Nanobody mutations against an acyl carrier protein

The target is an acyl carrier protein from Novosphingobium sp. B1: MTLPDYITRYLRNPLICPRQDRITDPLATWSDLGMHDGARDLARWEIAMLIEDETGCPMIADDVIEKWETLADVAEAAMWFEGVVV

The starting nanobody, numbered sequentially like the target: QVQLVESGGGLVQAGGSLRLSCAASGSNFIIYLAGWYRQAPGKQRELVAVIKSDGGTKYADSVEGRSTISSDNAKNTVYLQLSSLKPEDTAVYYCNALLVLLGPPLTLSEYWGQGTQVTVSS

Structure prediction before any mutation:
Amino acid sequence: MTLPDYITRYLRNPLICPRQDRITDPLATWSDLGMHDGARDLARWEIAMLIEDETGCPMIADDVIEKWETLADVAEAAMWFEGVVV
Amino acid sequence: QVQLVESGGGLVQAGGSLRLSCAASGSNFIIYLAGWYRQAPGKQRELVAVIKSDGGTKYADSVEGRSTISSDNAKNTVYLQLSSLKPEDTAVYYCNALLVLLGPPLTLSEYWGQGTQVTVSS
Repeated sequence: MTLPDYITRYLRNPLICPRQDRITDPLATWSDLGMHDGARDLARWEIAMLIEDETGCPMIADDVIEKWETLADVAEAAMWFEGVVV
Repeated sequence: QVQLVESGGGLVQAGGSLRLSCAASGSNFIIYLAGWYRQAPGKQRELVAVIKSDGGTKYADSVEGRSTISSDNAKNTVYLQLSSLKPEDTAVYYCNALLVLLGPPLTLSEYWGQGTQVTVSS
């Protein structure tokens, strides 16, 4: 799976993702990326905001966002919203 | 050392409003991302609202349309305005922030406030 460029740019900040060697692993979890516990909740919400901004989706629901555990989940979500809204 | 200090909680009647404040003390940091969580008795903590340093915001479904998160970067303070309050909004509200500490090296660090009680009576 391929992450969209706007998500990859977000992840390539080592302050956000200390484990830069893991950002190409579709099975990497937030913990595998080295994120703080609180940052995991906020990372899902921040990524949702990035997808909303890029695709024009008005609001991604909480219960959808809560299911994102791996980079593959994020990649699938981004592709789905890009296809639905564009 | 950085501390988050919350204020503005209290007892409010249903339909009322409150403004919560979260002031970050200290120096040599930038607020990267801040948010409010809440935890009702016997329930898991839930994220209520977040604000990014660029002004972008997102709200939980349960408070969408009834809340506004804002920041005053000059004062390092984040606000949560709650309106049309309901008894189910009763919880301890916690400020949470990710700060970029500006020392060499730059680091991203998480901070939590101690919580402020919001009680909504009917």

Every structure and binding outcome here is predicted, and none has been measured.

With arginine in place of Gly56, valine in place of Pro105 and serine in place of Thr107, does the nanobody bind more tightly than the starting design?

Prediction: Yes, more tightly, and all three mutations are kept. In CDR2, Gly56 only grazes the target's Met49, whereas arginine forms a salt bridge with the target's Asp53. The two CDR3 positions make little or no contact, so the new charge pair is the likeliest explanation.

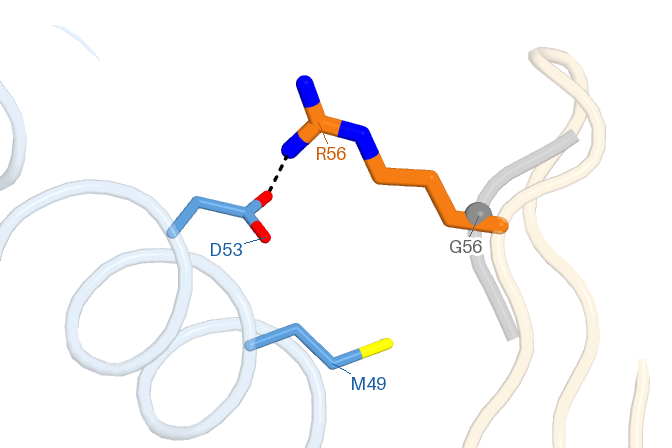
Arginine in place of Gly56 near Met49 and Asp53, with the old side chain gray, the new one orange and target residues blue. Here and below, any dashes link polar atoms that lie close in one sampled model; a bond that most other predictions lack is treated as absent in the text.

Do valine in place of Tyr32, aspartate in place of Lys58 and phenylalanine in place of Leu108 compromise binding relative to the best design so far?

Prediction: Yes, severely, and no reliable complex emerges. Tyr32, in CDR1, normally hydrogen-bonds to the target's Glu46, which valine cannot do. Lys58, in CDR2, pairs with the target's Glu52, which would probably repel aspartate. Phenylalanine also adds bulk beside the target's Leu15 and Ile16.

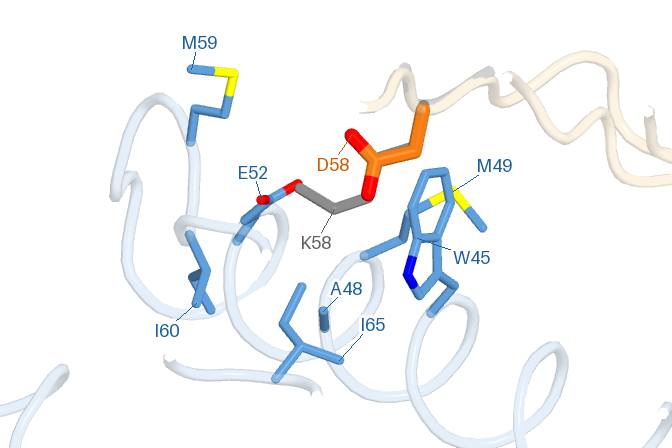
Aspartate in place of Lys58, overlaid on the earlier pose, near the target's Trp45, Met49, Glu52 and Ile60.

Is the variant with threonine in place of Asp54 and glutamate in place of Leu106 a stronger or weaker binder?

Prediction: Stronger, and both mutations carry forward. Position 54 makes no lasting contact either way, and glutamate gives up most of leucine's packing against the target's Leu15. The contacts do not explain the gain.

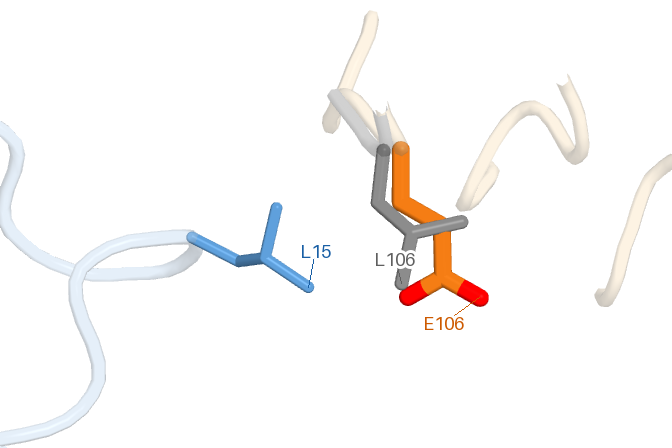
Glutamate in place of Leu106 beside the target's Leu15.

Do lysine in place of Tyr32 and arginine in place of Glu110 disrupt association with the target?

Prediction: Yes, badly, leaving no dependable pose. The variant removes the ring that rests on the target's Ile16 and Glu46, and reverses the charge of a CDR3 residue lying against the target's Gly38. Either could be responsible.

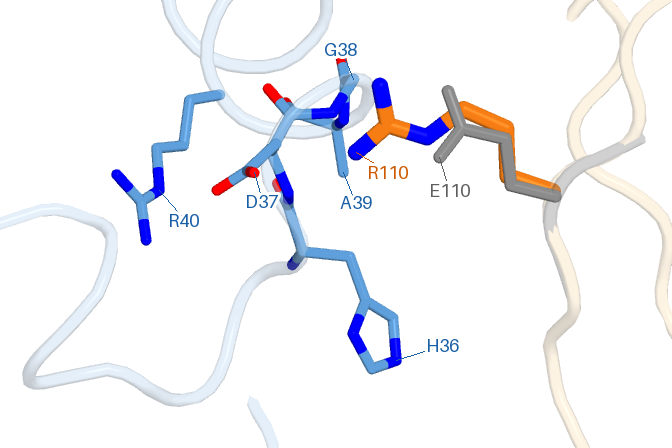
Arginine in place of Glu110, overlaid on the earlier pose, near target residues His36 to Arg40.

Would isoleucine in place of Leu33, glycine in place of Arg56 and isoleucine in place of Val100 disrupt binding?

Prediction: Yes, binding weakens. Ile33 keeps the target's Leu42 and also reaches its Glu46, while Ile100 sits closer against its Leu15. However, glycine forfeits Arg56's salt bridges to the target's Glu52 and Asp53, a loss that probably outweighs the added packing. The nanobody's Tyr37 and Leu108 lose contacts too.

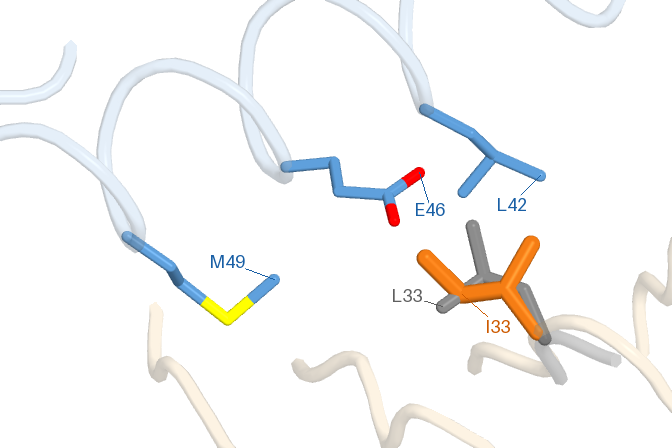
Isoleucine in place of Leu33 near the target's Leu42, Glu46 and Met49.

For binding, is valine in place of Leu33 with phenylalanine in place of Val50 an improvement or a regression?

Prediction: A large regression. Val33 still meets the target's Leu42, and Phe50, in CDR2, adds that residue to its contacts with the target's Trp45 and Met49. Yet the nanobody's Lys58 loses its hydrogen bond to the target's Ile60 backbone, suggesting that the ring may crowd the interface.

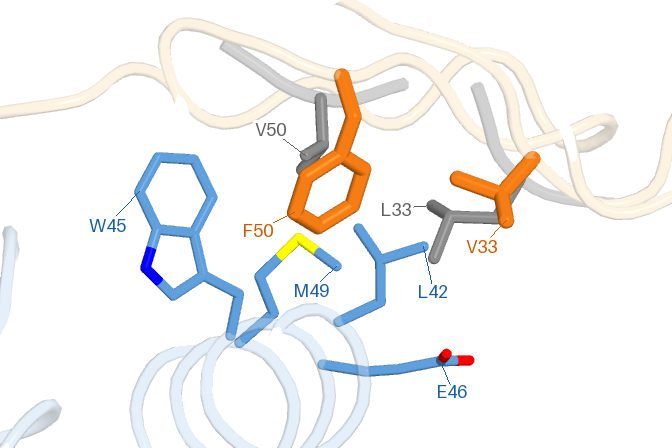
Phenylalanine in place of Val50 and valine in place of Leu33 near the target's Leu42, Trp45 and Met49.

Does the variant with valine in place of Leu98, tyrosine in place of Leu108 and serine in place of Glu110 bind more tightly than the best design so far?

Prediction: No, far less tightly, and its placement is uncertain. The original CDR3 residues lie against the target's Leu42, Leu15 and Gly38, respectively. Shortening two and enlarging the other plausibly spoils the loop's fit.

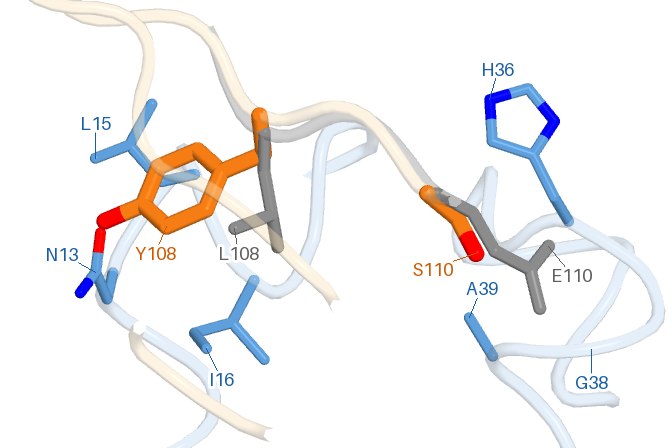
Tyrosine in place of Leu108 and serine in place of Glu110, overlaid on the earlier pose, near the target's Leu15, Ile16 and Gly38.

Do phenylalanine in place of Tyr32 and lysine in place of Glu106 compromise binding?

Prediction: Yes, greatly, with no trustworthy complex. Phenylalanine keeps the ring but lacks the hydroxyl for bonding to the target's Glu46. Glu106 hardly contacts the target, which points toward the missing hydroxyl, although the charge reversal could also matter.

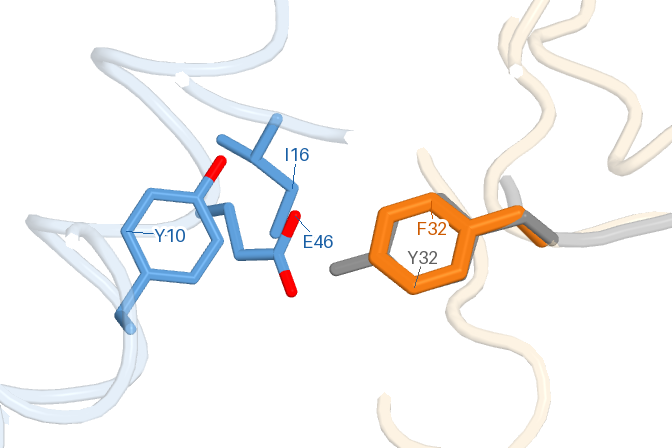
Phenylalanine in place of Tyr32 near the target's Tyr10, Ile16 and Glu46.

Is the variant with tryptophan in place of Tyr32 and methionine in place of Leu33 a stronger or weaker binder?

Prediction: Neither, it is about on par, so it is not adopted. Like tyrosine, tryptophan rests on the target's Ile16 and hydrogen-bonds to its Glu46. Methionine retains the target's Leu42 and extends to Glu46. An aromatic hydrogen-bond donor seems to suit position 32.

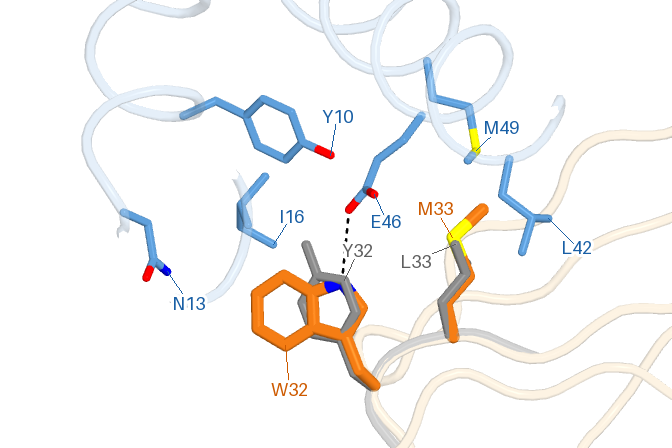
Tryptophan in place of Tyr32 and methionine in place of Leu33 near the target's Ile16, Leu42 and Glu46.

Do leucine in place of Tyr32, alanine in place of Lys58 and methionine in place of Leu108 disrupt association?

Prediction: Yes, severely, and the model finds no convincing pose. Leucine cannot hydrogen-bond to the target's Glu46, and alanine has neither lysine's reach across the target's Trp45 and Met49 nor its charge for Glu52. These losses probably matter more than the milder swap beside the target's Leu15.

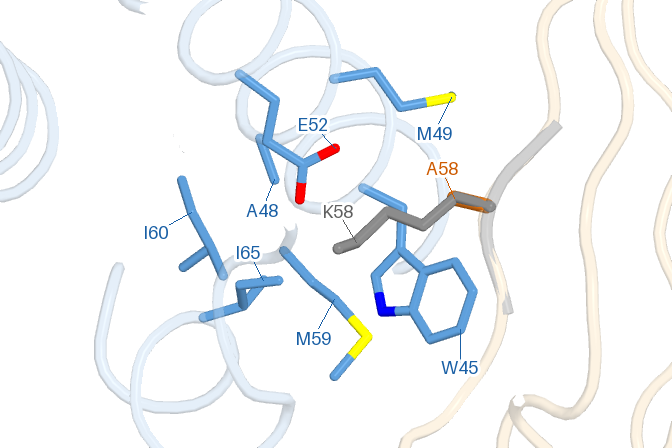
Alanine in place of Lys58, overlaid on the earlier pose, near the target's Trp45, Met49, Glu52 and Ile60.

Would glycine in place of Arg56 and alanine in place of Glu110 disrupt binding?

Prediction: Yes, heavily, and the docking becomes unreliable. Glycine cannot pair with the target's Glu52 and Asp53, and alanine offers little to its Gly38. Contacts on separate loops are at stake together, so their effects cannot be told apart.

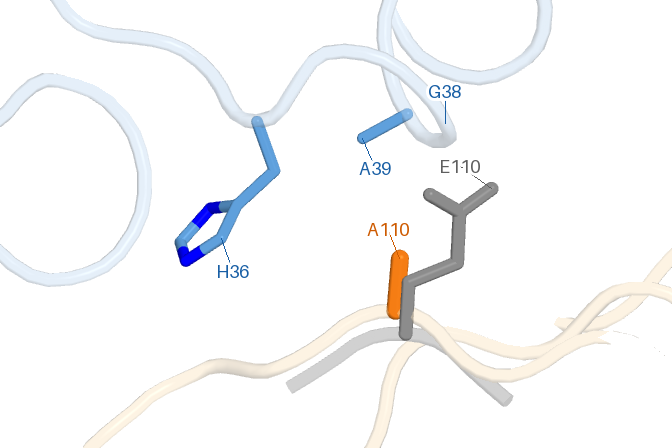
Alanine in place of Glu110 near the target's His36, Gly38 and Ala39.

For binding, is aspartate in place of Asn28 with isoleucine in place of Leu33 an improvement or a regression?

Prediction: An improvement, and both mutations join the best design so far. Position 28 has no stable contact before or after. Ile33 again adds the target's Glu46 to its Leu42 contact, this time with the nanobody's Arg56 intact. That extra packing may explain the gain, though it is never tested alone.

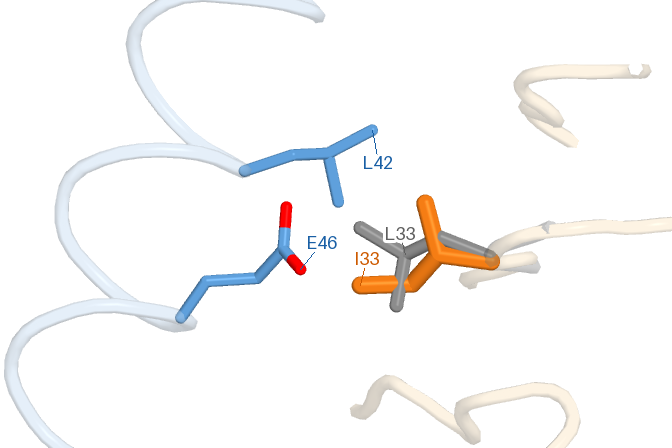
Isoleucine in place of Leu33 beside the target's Leu42 and Glu46.

Does the variant with glycine in place of Arg56 and arginine in place of Glu106 bind more tightly than the best design so far?

Prediction: No, much less tightly. Position 106 still only brushes the target's Leu15, while position 56 loses its salt bridges and most of its contact with the target's Met49. A positive charge added elsewhere apparently cannot stand in for Arg56.

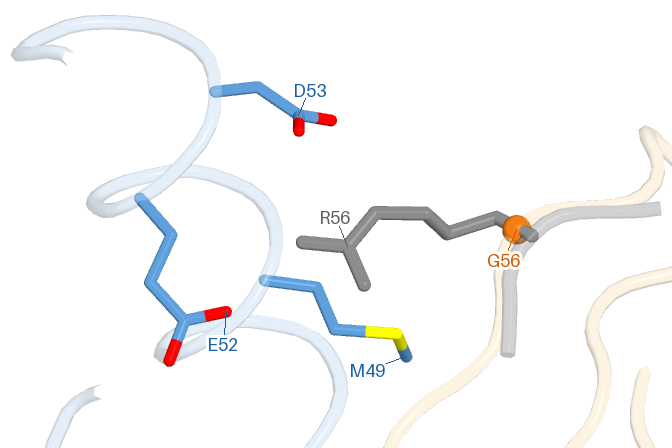
Glycine in place of Arg56 near the target's Met49, Glu52 and Asp53.

Do glycine in place of Arg56 and arginine in place of Lys58 compromise binding?

Prediction: Yes, substantially. Arg58 preserves lysine's contacts and adds a salt bridge to the target's Asp62, but position 56 no longer pairs with the target's Glu52 and Asp53. Every return to Gly56 fares worse, making it the likelier cause.

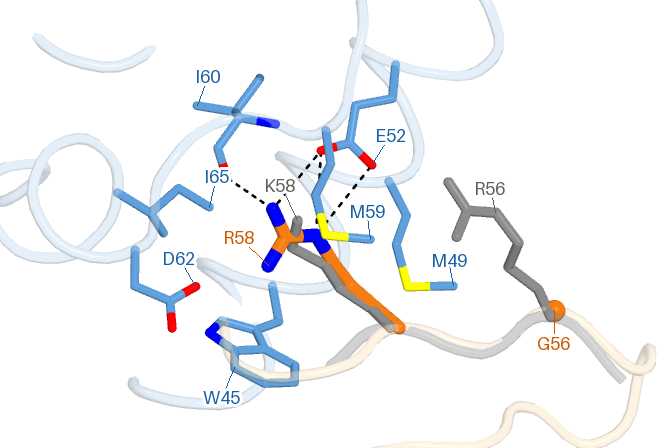
Arginine in place of Lys58 and glycine in place of Arg56 near the target's Met49, Glu52, Ile60 and Asp62.

Is the variant with valine in place of Lys58 and tyrosine in place of both Glu106 and Glu110 a stronger or weaker binder?

Prediction: Far weaker, without a credible pose. Valine cannot form a salt bridge with the target's Glu52. In the best design so far, Glu110 hydrogen-bonds to the backbone of the target's Gly38 and Ala39, where a bulky ring may fit poorly.

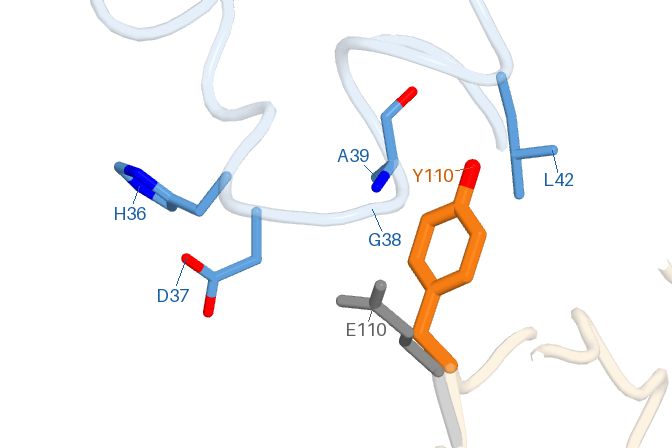
Tyrosine in place of Glu110, overlaid on the earlier pose, near the target's Asp37, Gly38 and Ala39.

Do lysine in place of Arg56 and isoleucine in place of Leu108 disrupt association?

Prediction: Yes, markedly, although both mutations are conservative. Lysine keeps the target's Met49 and Asp53 but misses Glu52, which arginine's broader charged group also reaches. Isoleucine keeps the target's Leu15 but loses Ile16. Shape appears to matter along with charge and hydrophobicity.

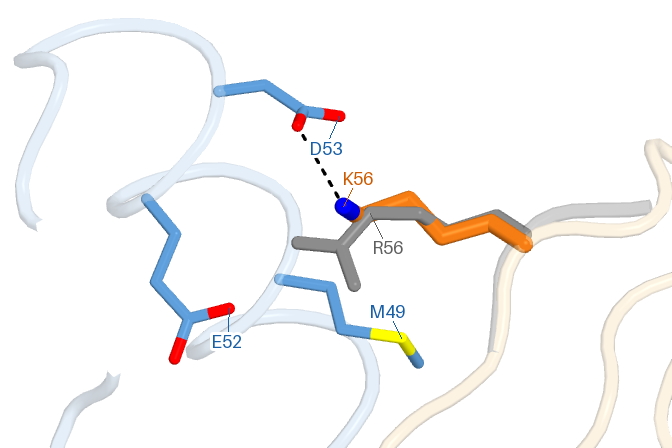
Lysine in place of Arg56 near the target's Met49, Glu52 and Asp53.

Would tryptophan in place of Tyr32, glycine in place of Ile33 and threonine in place of Tyr59 disrupt binding?

Prediction: Yes, drastically, and no pose is well supported. Tryptophan is tolerated alongside Met33, and Tyr59 only skims the target. Suspicion therefore falls on glycine, which has no side chain to cover the target's Leu42 and Glu46.

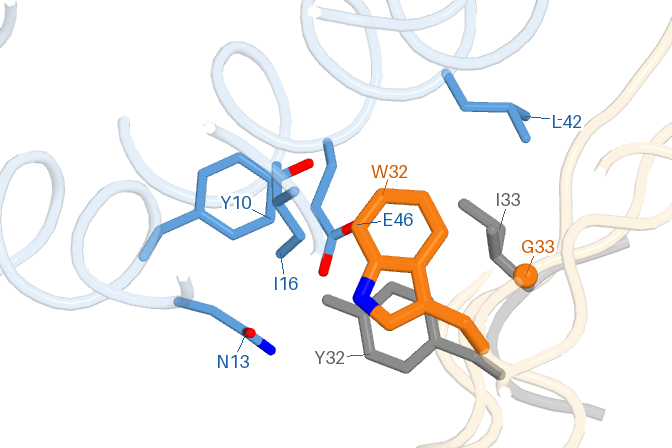
Tryptophan in place of Tyr32 and glycine in place of Ile33 near the target's Ile16, Leu42 and Glu46.

The best design overall carries Asp28, Ile33, Thr54, Arg56, Val105, Glu106 and Ser107. It is predicted to bind far better than the start, with moderate confidence in its interface: QVQLVESGGGLVQAGGSLRLSCAASGSDFIIYIAGWYRQAPGKQRELVAVIKSTGRTKYADSVEGRSTISSDNAKNTVYLQLSSLKPEDTAVYYCNALLVLLGPVESLSEYWGQGTQVTVSS

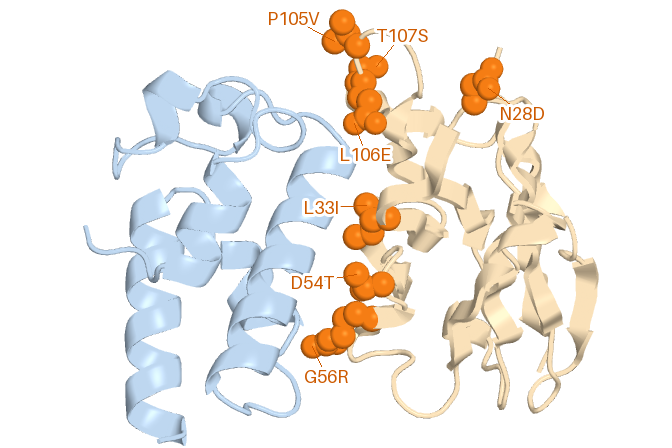
The whole final complex, with the target pale blue, the nanobody pale orange and side chains that differ from the start as orange spheres.

What does this target want from a binder?

The predictions favor hydrophobic cover for the target's helical Leu42, Trp45 and Met49, supplied by the nanobody's Ile33, Leu47, Val50 and Leu98. The target's nearby acids, Glu46, Glu52 and Asp53, are met by the nanobody's Lys52, Arg56 and Lys58, with arginine apparently preferred at 56. Position 32 seems to need an aromatic hydrogen-bond donor. In CDR3, the models favor Leu108 against the target's Leu15 and Ile16, and Glu110 against its Gly38 and Ala39 backbone.

They argue against glycine at 33 or 56, a bulky ring at 50, losing the positive charge at 58, and replacing Leu108 or Glu110. Because every variant combines mutations, each of these preferences remains an inference.